# Fitting a helical minibinder to ribonuclease P protein component 4

This site on ribonuclease P protein component 4 from Halobacterium salinarum poses two chemical problems at once. Its valines, prolines and aromatic rings offer nonpolar surface to bury, while the neighboring arginines need polar partners or access to water. A 90-residue helical minibinder has to accommodate both.

Target sequence: MASIAAERIDRLHTLARAAARTGDDDRAREYVRLARRLAERNRLTLPPAFRRFTCDDCDAVLVPGRNARVRTRSGHVVVTCDCGTHARYPYTG

Starting binder: QTVFEIFIKYMEKILKVMPGAKKAAKAGKKFVKDFKKNFGEGATSKKAKKKAFDMFWIMIMIAASENPGASPEDAEKLVELDIEFEKLIQ

The two are predicted to dock like this:
Amino acid sequence: MASIAAERIDRLHTLARAAARTGDDDRAREYVRLARRLAERNRLTLPPAFRRFTCDDCDAVLVPGRNARVRTRSGHVVVTCDCGTHARYPYTG
Amino acid sequence: QTVFEIFIKYMEKILKVMPGAKKAAKAGKKFVKDFKKNFGEGATSKKAKKKAFDMFWIMIMIAASENPGASPEDAEKLVELDIEFEKLIQ
Repeated sequence: MASIAAERIDRLHTLARAAARTGDDDRAREYVRLARRLAERNRLTLPPAFRRFTCDDCDAVLVPGRNARVRTRSGHVVVTCDCGTHARYPYTG
Repeated sequence: QTVFEIFIKYMEKILKVMPGAKKAAKAGKKFVKDFKKNFGEGATSKKAKKKAFDMFWIMIMIAASENPGASPEDAEKLVELDIEFEKLIQ
């Protein structure tokens, strides 16, 4: 059974994505920040999907192809958030 | 259903959301070939599952980059596929 805190983190992620879908970016960031604080307080690891679809620097929900640009480079995929943050992931394409 | 079979099924779902995603399709086909070679079709190890999860997310991001005019609804469909895939292969 998942903990209550883990269930709340998942709900906050769903709410954040819904806010981002409608362009309410400030509210989306607020939900992301709340989920991060809840995970920290309860010593929980954030779900992988949450981490991959949120920006570590500006707390934005990353909407693939809209506010996050993706480029393939030699051996890597580079994801760029609109805030200017670059994240690199190994990719042997 | 194996991680391998689930990956192939969900790769097809990505391509239905983003039908023009040729780079993503090529990357996914290469991964399927490499997965068979390195792990085998029946693999159940945590390492094999992590490789499949990481590659699935990369496919989503490549597919999205190939369709910059995609609607917010289509982008959300891709995110939901990633979450579903993760839950299925745990």

Nothing here is measured in a lab: structures and outcomes alike come from a predictive model. Each step mutates the parent, meaning the best design so far, and is judged against it. Mutations always refer to the binder.

## 1. F53S and A64M

Together, F53S and A64M have a neutral predicted effect, so the parent stays. In helix 3, the phenylalanine lying against target P48 and R52 gives way to a serine that hydrogen-bonds to R52. Methionine meets target P64, as alanine does. Either both mutations matter little or their effects cancel.

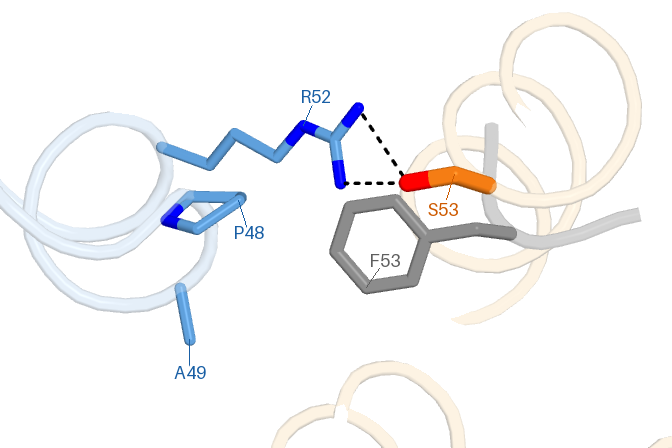
F53S beside target P48, A49 and R52, with the old side chain in gray, the new one in orange and target residues in blue. Throughout, dashed lines are the polar contacts of just the one model drawn; a bond that most other predictions lack is treated as absent in the text.

## 2. K30T

K30T leaves predicted binding about the same and is not kept. The helix 2 lysine hydrogen-bonds to the backbone of target T92 and rests on G93, whereas the shorter threonine makes no lasting contact. Binder K51 and D34 pick up those target residues, which may compensate.

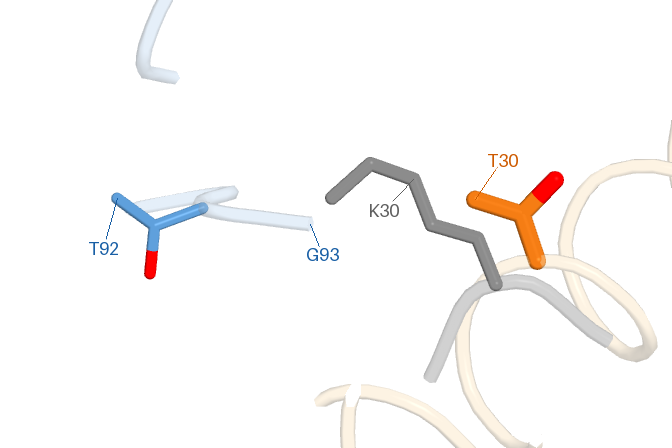
K30T with target T92 and G93.

## 3. M55W and V79F

M55W with V79F is strongly disfavored by the calculation and is dropped. Position 55, in helix 3, moves from target Y91 to T92. In helix 4, the new phenylalanine keeps target F53 and P64 but leaves R17 for L62 and V63, while binder M61 loses target P64. The larger rings may crowd the interface, though neither can be blamed alone.

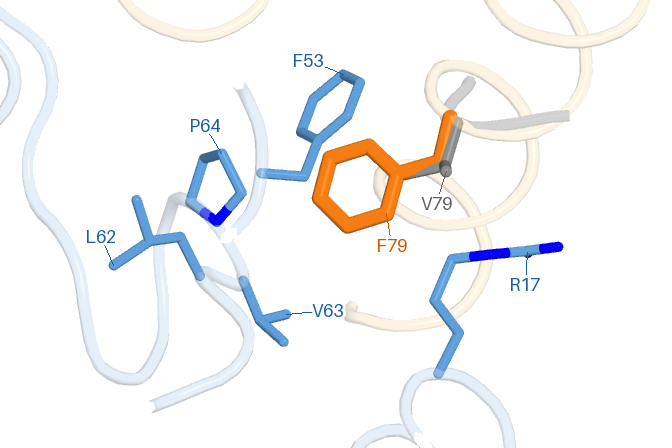
V79F among target R17, F53, L62, V63 and P64.

## 4. F53Y and S71Q

The calculation is indifferent to F53Y plus S71Q, and the parent stands. Tyrosine stays against target P48 and trades R52 for a hydrogen bond to the A49 backbone. Loop residue 71 only grazes target R66 as serine and has no regular partner as glutamine, so little seems to be at stake there.

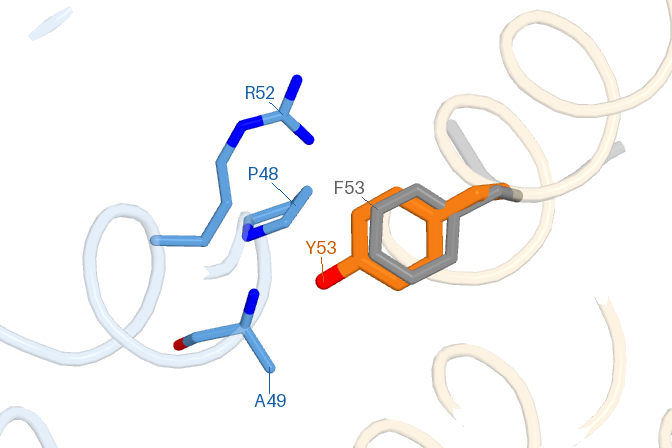
F53Y near target P48, A49 and R52.

## 5. S65I and E86F

S65I and E86F together are predicted to diminish binding sharply, so neither is retained. Position 65, in helix 3, still meets target V70, and position 86, in helix 4, still meets target P48. Both become nonpolar without finding new partners, and binder E76 loses its salt bridge to target R21. These changes hardly explain so large a drop.

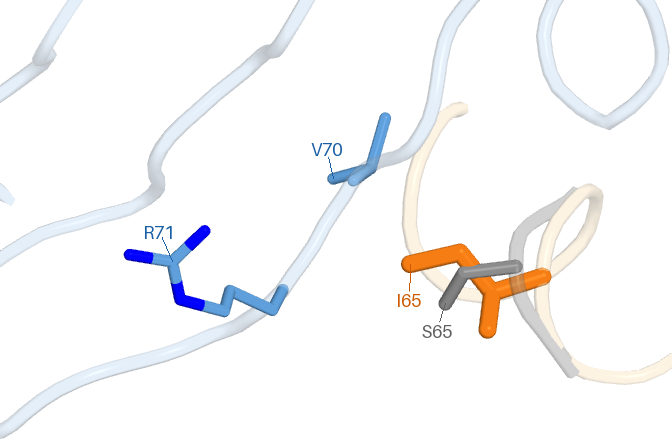
S65I beside target V70 and R71.

## 6. P68N

P68N slightly underperforms in silico and is set aside. This loop position brushes target G65 as proline and R66 as asparagine. Such faint contacts explain little, but proline restricts the backbone and may help shape the loop.

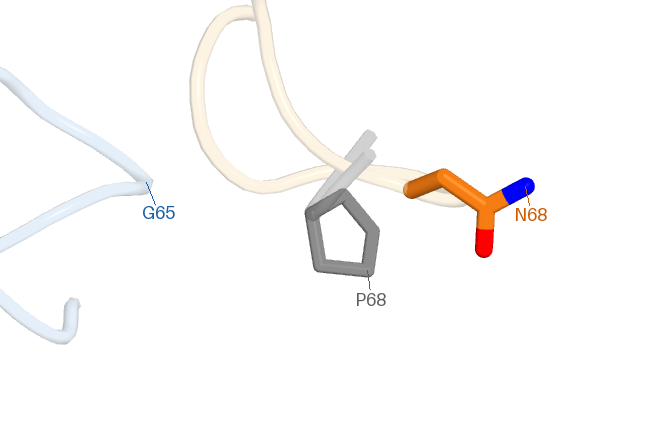
P68N with target G65.

## 7. M61K, E76Y and E86Q

With M61K, E76Y and E86Q, the design is about as likely to bind, by the model, and the parent is unchanged. Lysine 61 loses target P64 but lies along target V70, V77, V79 and Y89, its hydrocarbon stem perhaps standing in for methionine. Tyrosine 76 remains against target R17 and R21 without glutamate's salt bridges, while binder E73 forms one with R21. Position 86 shifts from target P48 to A49.

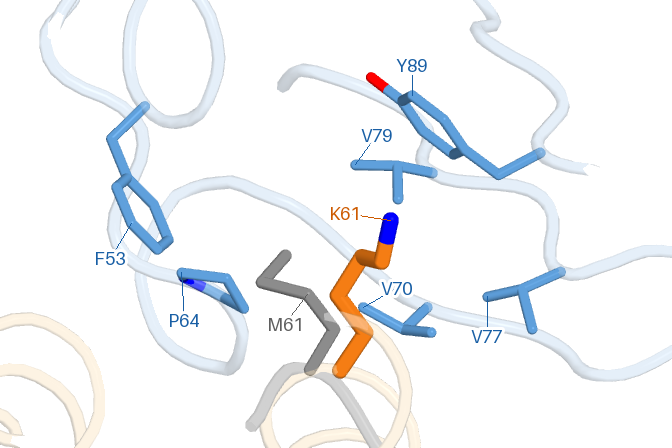
M61K among target F53, P64, V70, V77, V79 and Y89.

## 8. I62M and S65M

The predicted effect of I62M with S65M is negative, and both are discarded. Isoleucine 62 sits against target T72 and Y91, whereas methionine merely skims Y91. Position 65 leaves target V70 for R71 and T72. Binder A27 and M55 also lose Y91, suggesting poorer coverage of that ring.

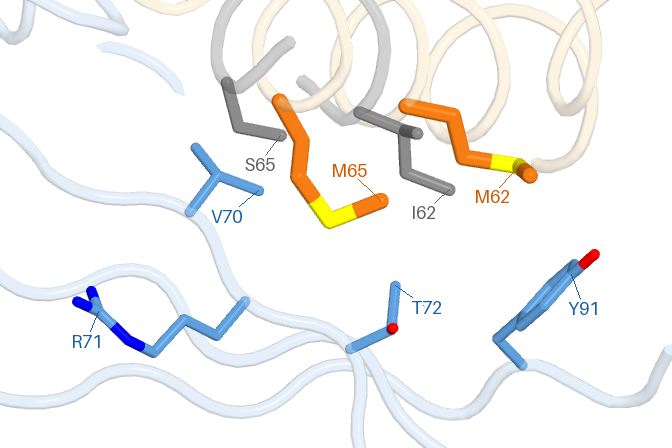
S65M and I62M with target V70, R71, T72 and Y91.

## 9. F53S

F53S alone outperforms the parent in silico and is carried forward. Serine replaces the ring's contacts with target P48 and R52 by a hydrogen bond to R52, and binder I60 now reaches target F53 and P64. A small polar group may suit the arginine and let helix 3 settle in a way that phenylalanine and tyrosine do not. Comparison with step 1 suggests that A64M offsets the gain in that background.

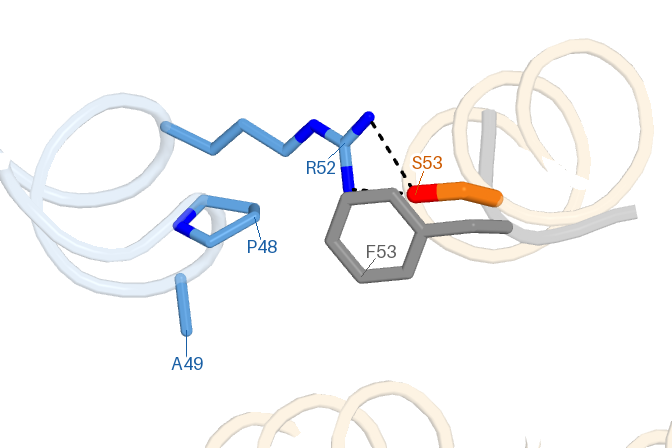
F53S facing target P48, A49 and R52.

## 10. D54N, I62L and A64M

Combining D54N, I62L and A64M makes no appreciable predicted difference, so the F53S parent remains. Neutral asparagine gives up the salt bridge to target R52, and binder S53 loses its hydrogen bond there too. Leucine sits more loosely than isoleucine at target T72, while methionine extends beyond target P64 to V63. Losses and gains along helix 3 may balance.

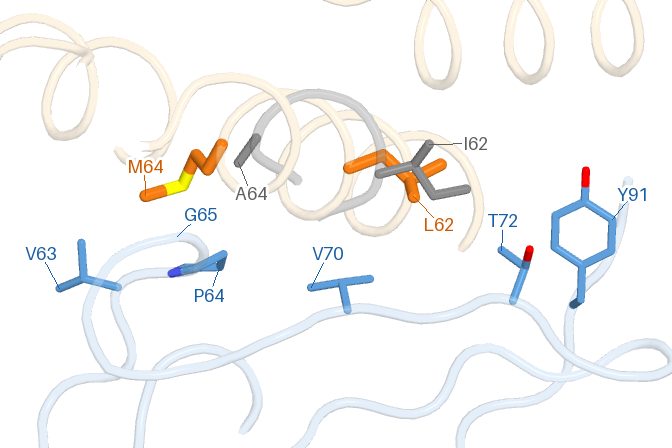
A64M and I62L with target V63, P64, G65, V70, T72 and Y91.

## 11. I62L and A64M

I62L with A64M is slightly favored by the calculation, and both join the parent. Methionine again spans target V63 and P64, leucine lightly touches V70, T72 and Y91, and binder M61 gains target F53 and V79. Since A64M does not help alongside isoleucine 62, its value may depend on the leucine. Step 10 differs only by D54N, implying a small benefit from aspartate here.

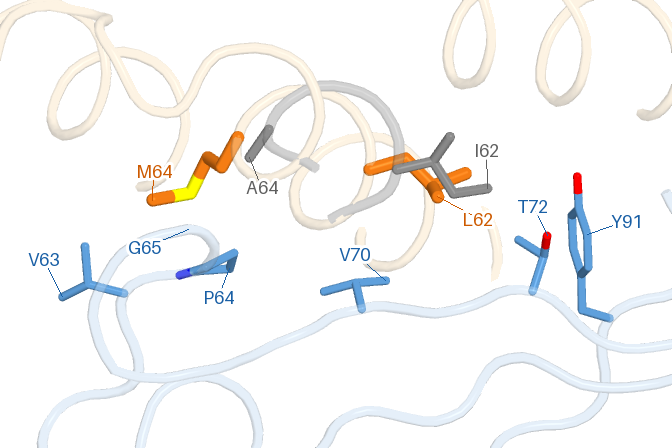
I62L and A64M against target V63, P64, G65, V70, T72 and Y91.

## 12. A27L, D74K and A75K

A27L, D74K and A75K are predicted to boost binding slightly, giving a new parent. Leucine 27, in helix 2, keeps alanine's contact with target Y91 and offers it more nonpolar surface. In helix 4, lysine 75 hydrogen-bonds to the backbone of target P64, which alanine does not reach, while position 74 has no stable partner before or after. Binder W57 and S65 gain hydrogen bonds to the target backbone at R52 and V70, respectively. The credit belongs to the group.

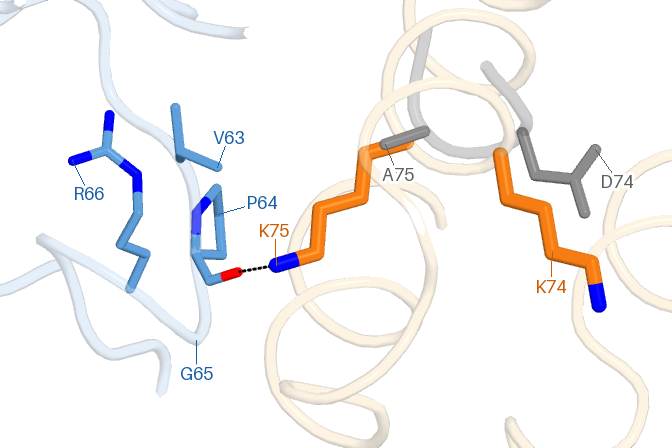
A75K and D74K with target V63, P64, G65 and R66.

## 13. I60W, S65M and P68L

I60W, S65M and P68L make the design far less likely to bind, by the model, and are rejected. Position 60 moves from target F53 to P64. Methionine 65 still touches target V70 but loses serine's hydrogen bond, and leucine 68 stays on target G65. The whole binder shifts, and its W57 loses target Y89 and the bond to the R52 backbone. Added bulk and a more flexible loop could both contribute.

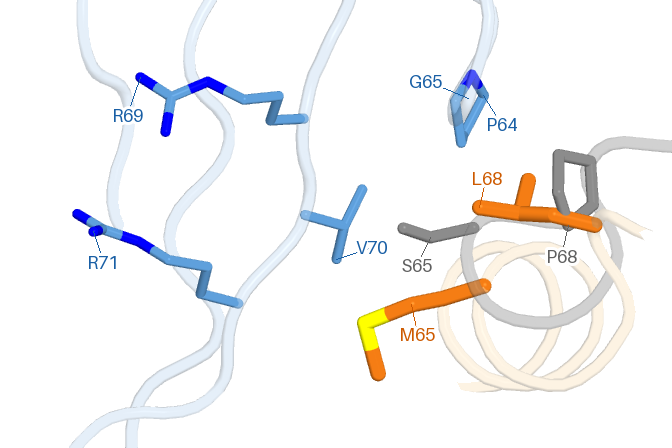
S65M and P68L near target P64, G65, R69, V70 and R71.

## 14. S65T and D82Q

S65T plus D82Q underperforms in silico, leaving the parent in place. Threonine has a hydroxyl but loses the hydrogen bond to the target V70 backbone, perhaps because its branch fits poorly. Glutamine 82, in helix 4, stays on target F53 but cannot make aspartate's salt bridge to R52. Binder S53 and E86 also lose their bonds to that arginine, so either mutation could be responsible.

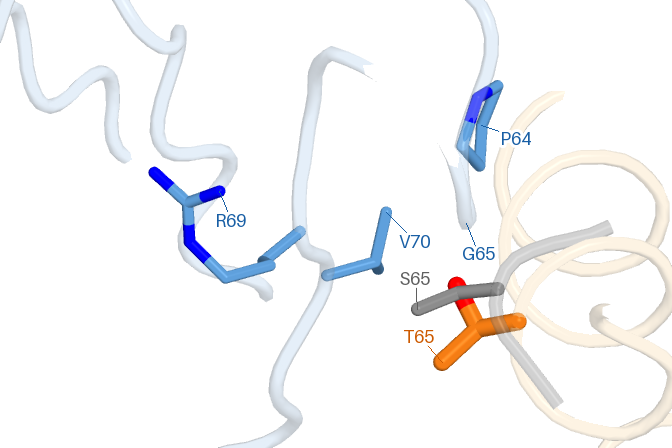
S65T beside target P64, G65, R69 and V70.

## 15. K75Q

The predicted effect of K75Q is negligible, and lysine stays. Glutamine loses the hydrogen bond to the target P64 backbone and only brushes V63. That bond therefore looks dispensable and is unlikely to explain step 12 by itself.

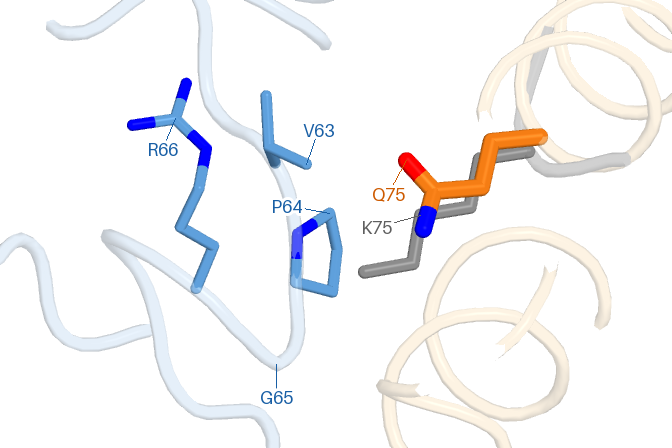
K75Q with target V63, P64, G65 and R66.

## 16. E12N and D54N

E12N with D54N roughly matches the parent in silico and is not adopted. Position 12, in helix 1, makes no sustained target contact in either form. Asparagine 54 exchanges the salt bridge to target R52 for a hydrogen bond to the P90 backbone. Binder K30 and K51 add hydrogen bonds to the target's tail, possibly making up for the lost charge pair.

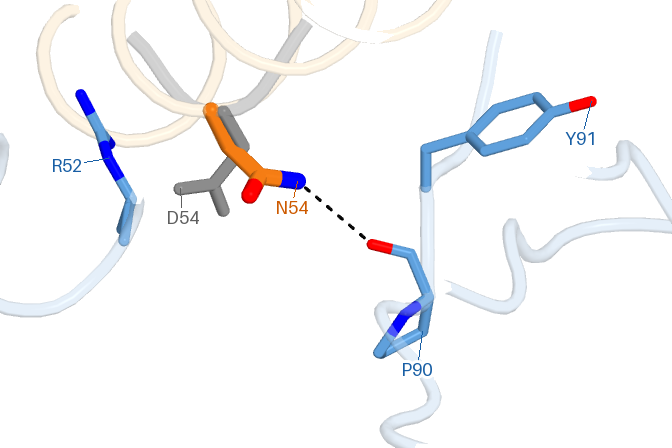
D54N near target R52, P90 and Y91.

## What this target asks of a binder

The best design comes from step 12 and carries A27L, F53S, I62L, A64M, D74K and A75K. It far outperforms the start in silico, and its interface is predicted with confidence.

Final binder: QTVFEIFIKYMEKILKVMPGAKKAAKLGKKFVKDFKKNFGEGATSKKAKKKASDMFWIMIMLAMSENPGASPEKKEKLVELDIEFEKLIQ

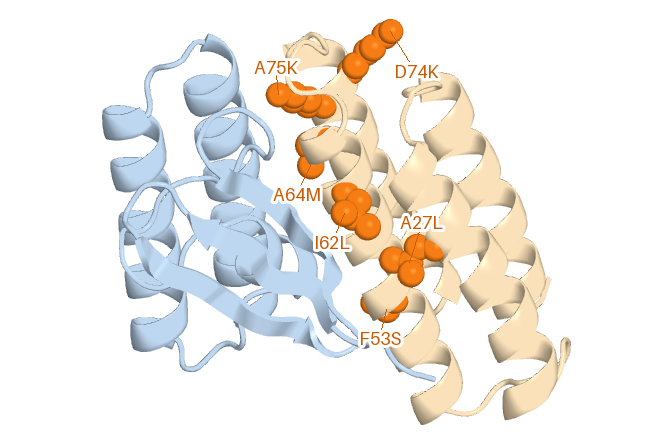
The final complex, with the target in pale blue, the binder in pale orange and side chains that differ from the start as orange spheres.

The predictions favor a nonpolar face on helix 3. Binder W57, I60 and M61 gather on target F53, with M61 also reaching target P64 and the strand valines. Binder M64 covers target P64, binder L62 meets target V70 and T72, and binder L27, M55 and I58 surround target Y91. From helix 4, binder V79 rests against target R17 and F53.

Around this patch, the favored design gives the arginines polar partners. Serine at binder position 53 is the clearest individual gain, joining D54, D82 and E86 around target R52, although D54 appears replaceable by asparagine at little cost. Binder E76 pairs with target R17 and R21, though tyrosine is tolerated there in one combination.

The calculation also favors keeping binder S65 small and able to bond to the target backbone and, more mildly, keeping proline at 68. Every variant that replaces S65 fares worse, though each carries other mutations. With the same caveat, the predictions argue against large aromatic side chains at binder positions 55, 60, 79 and 86.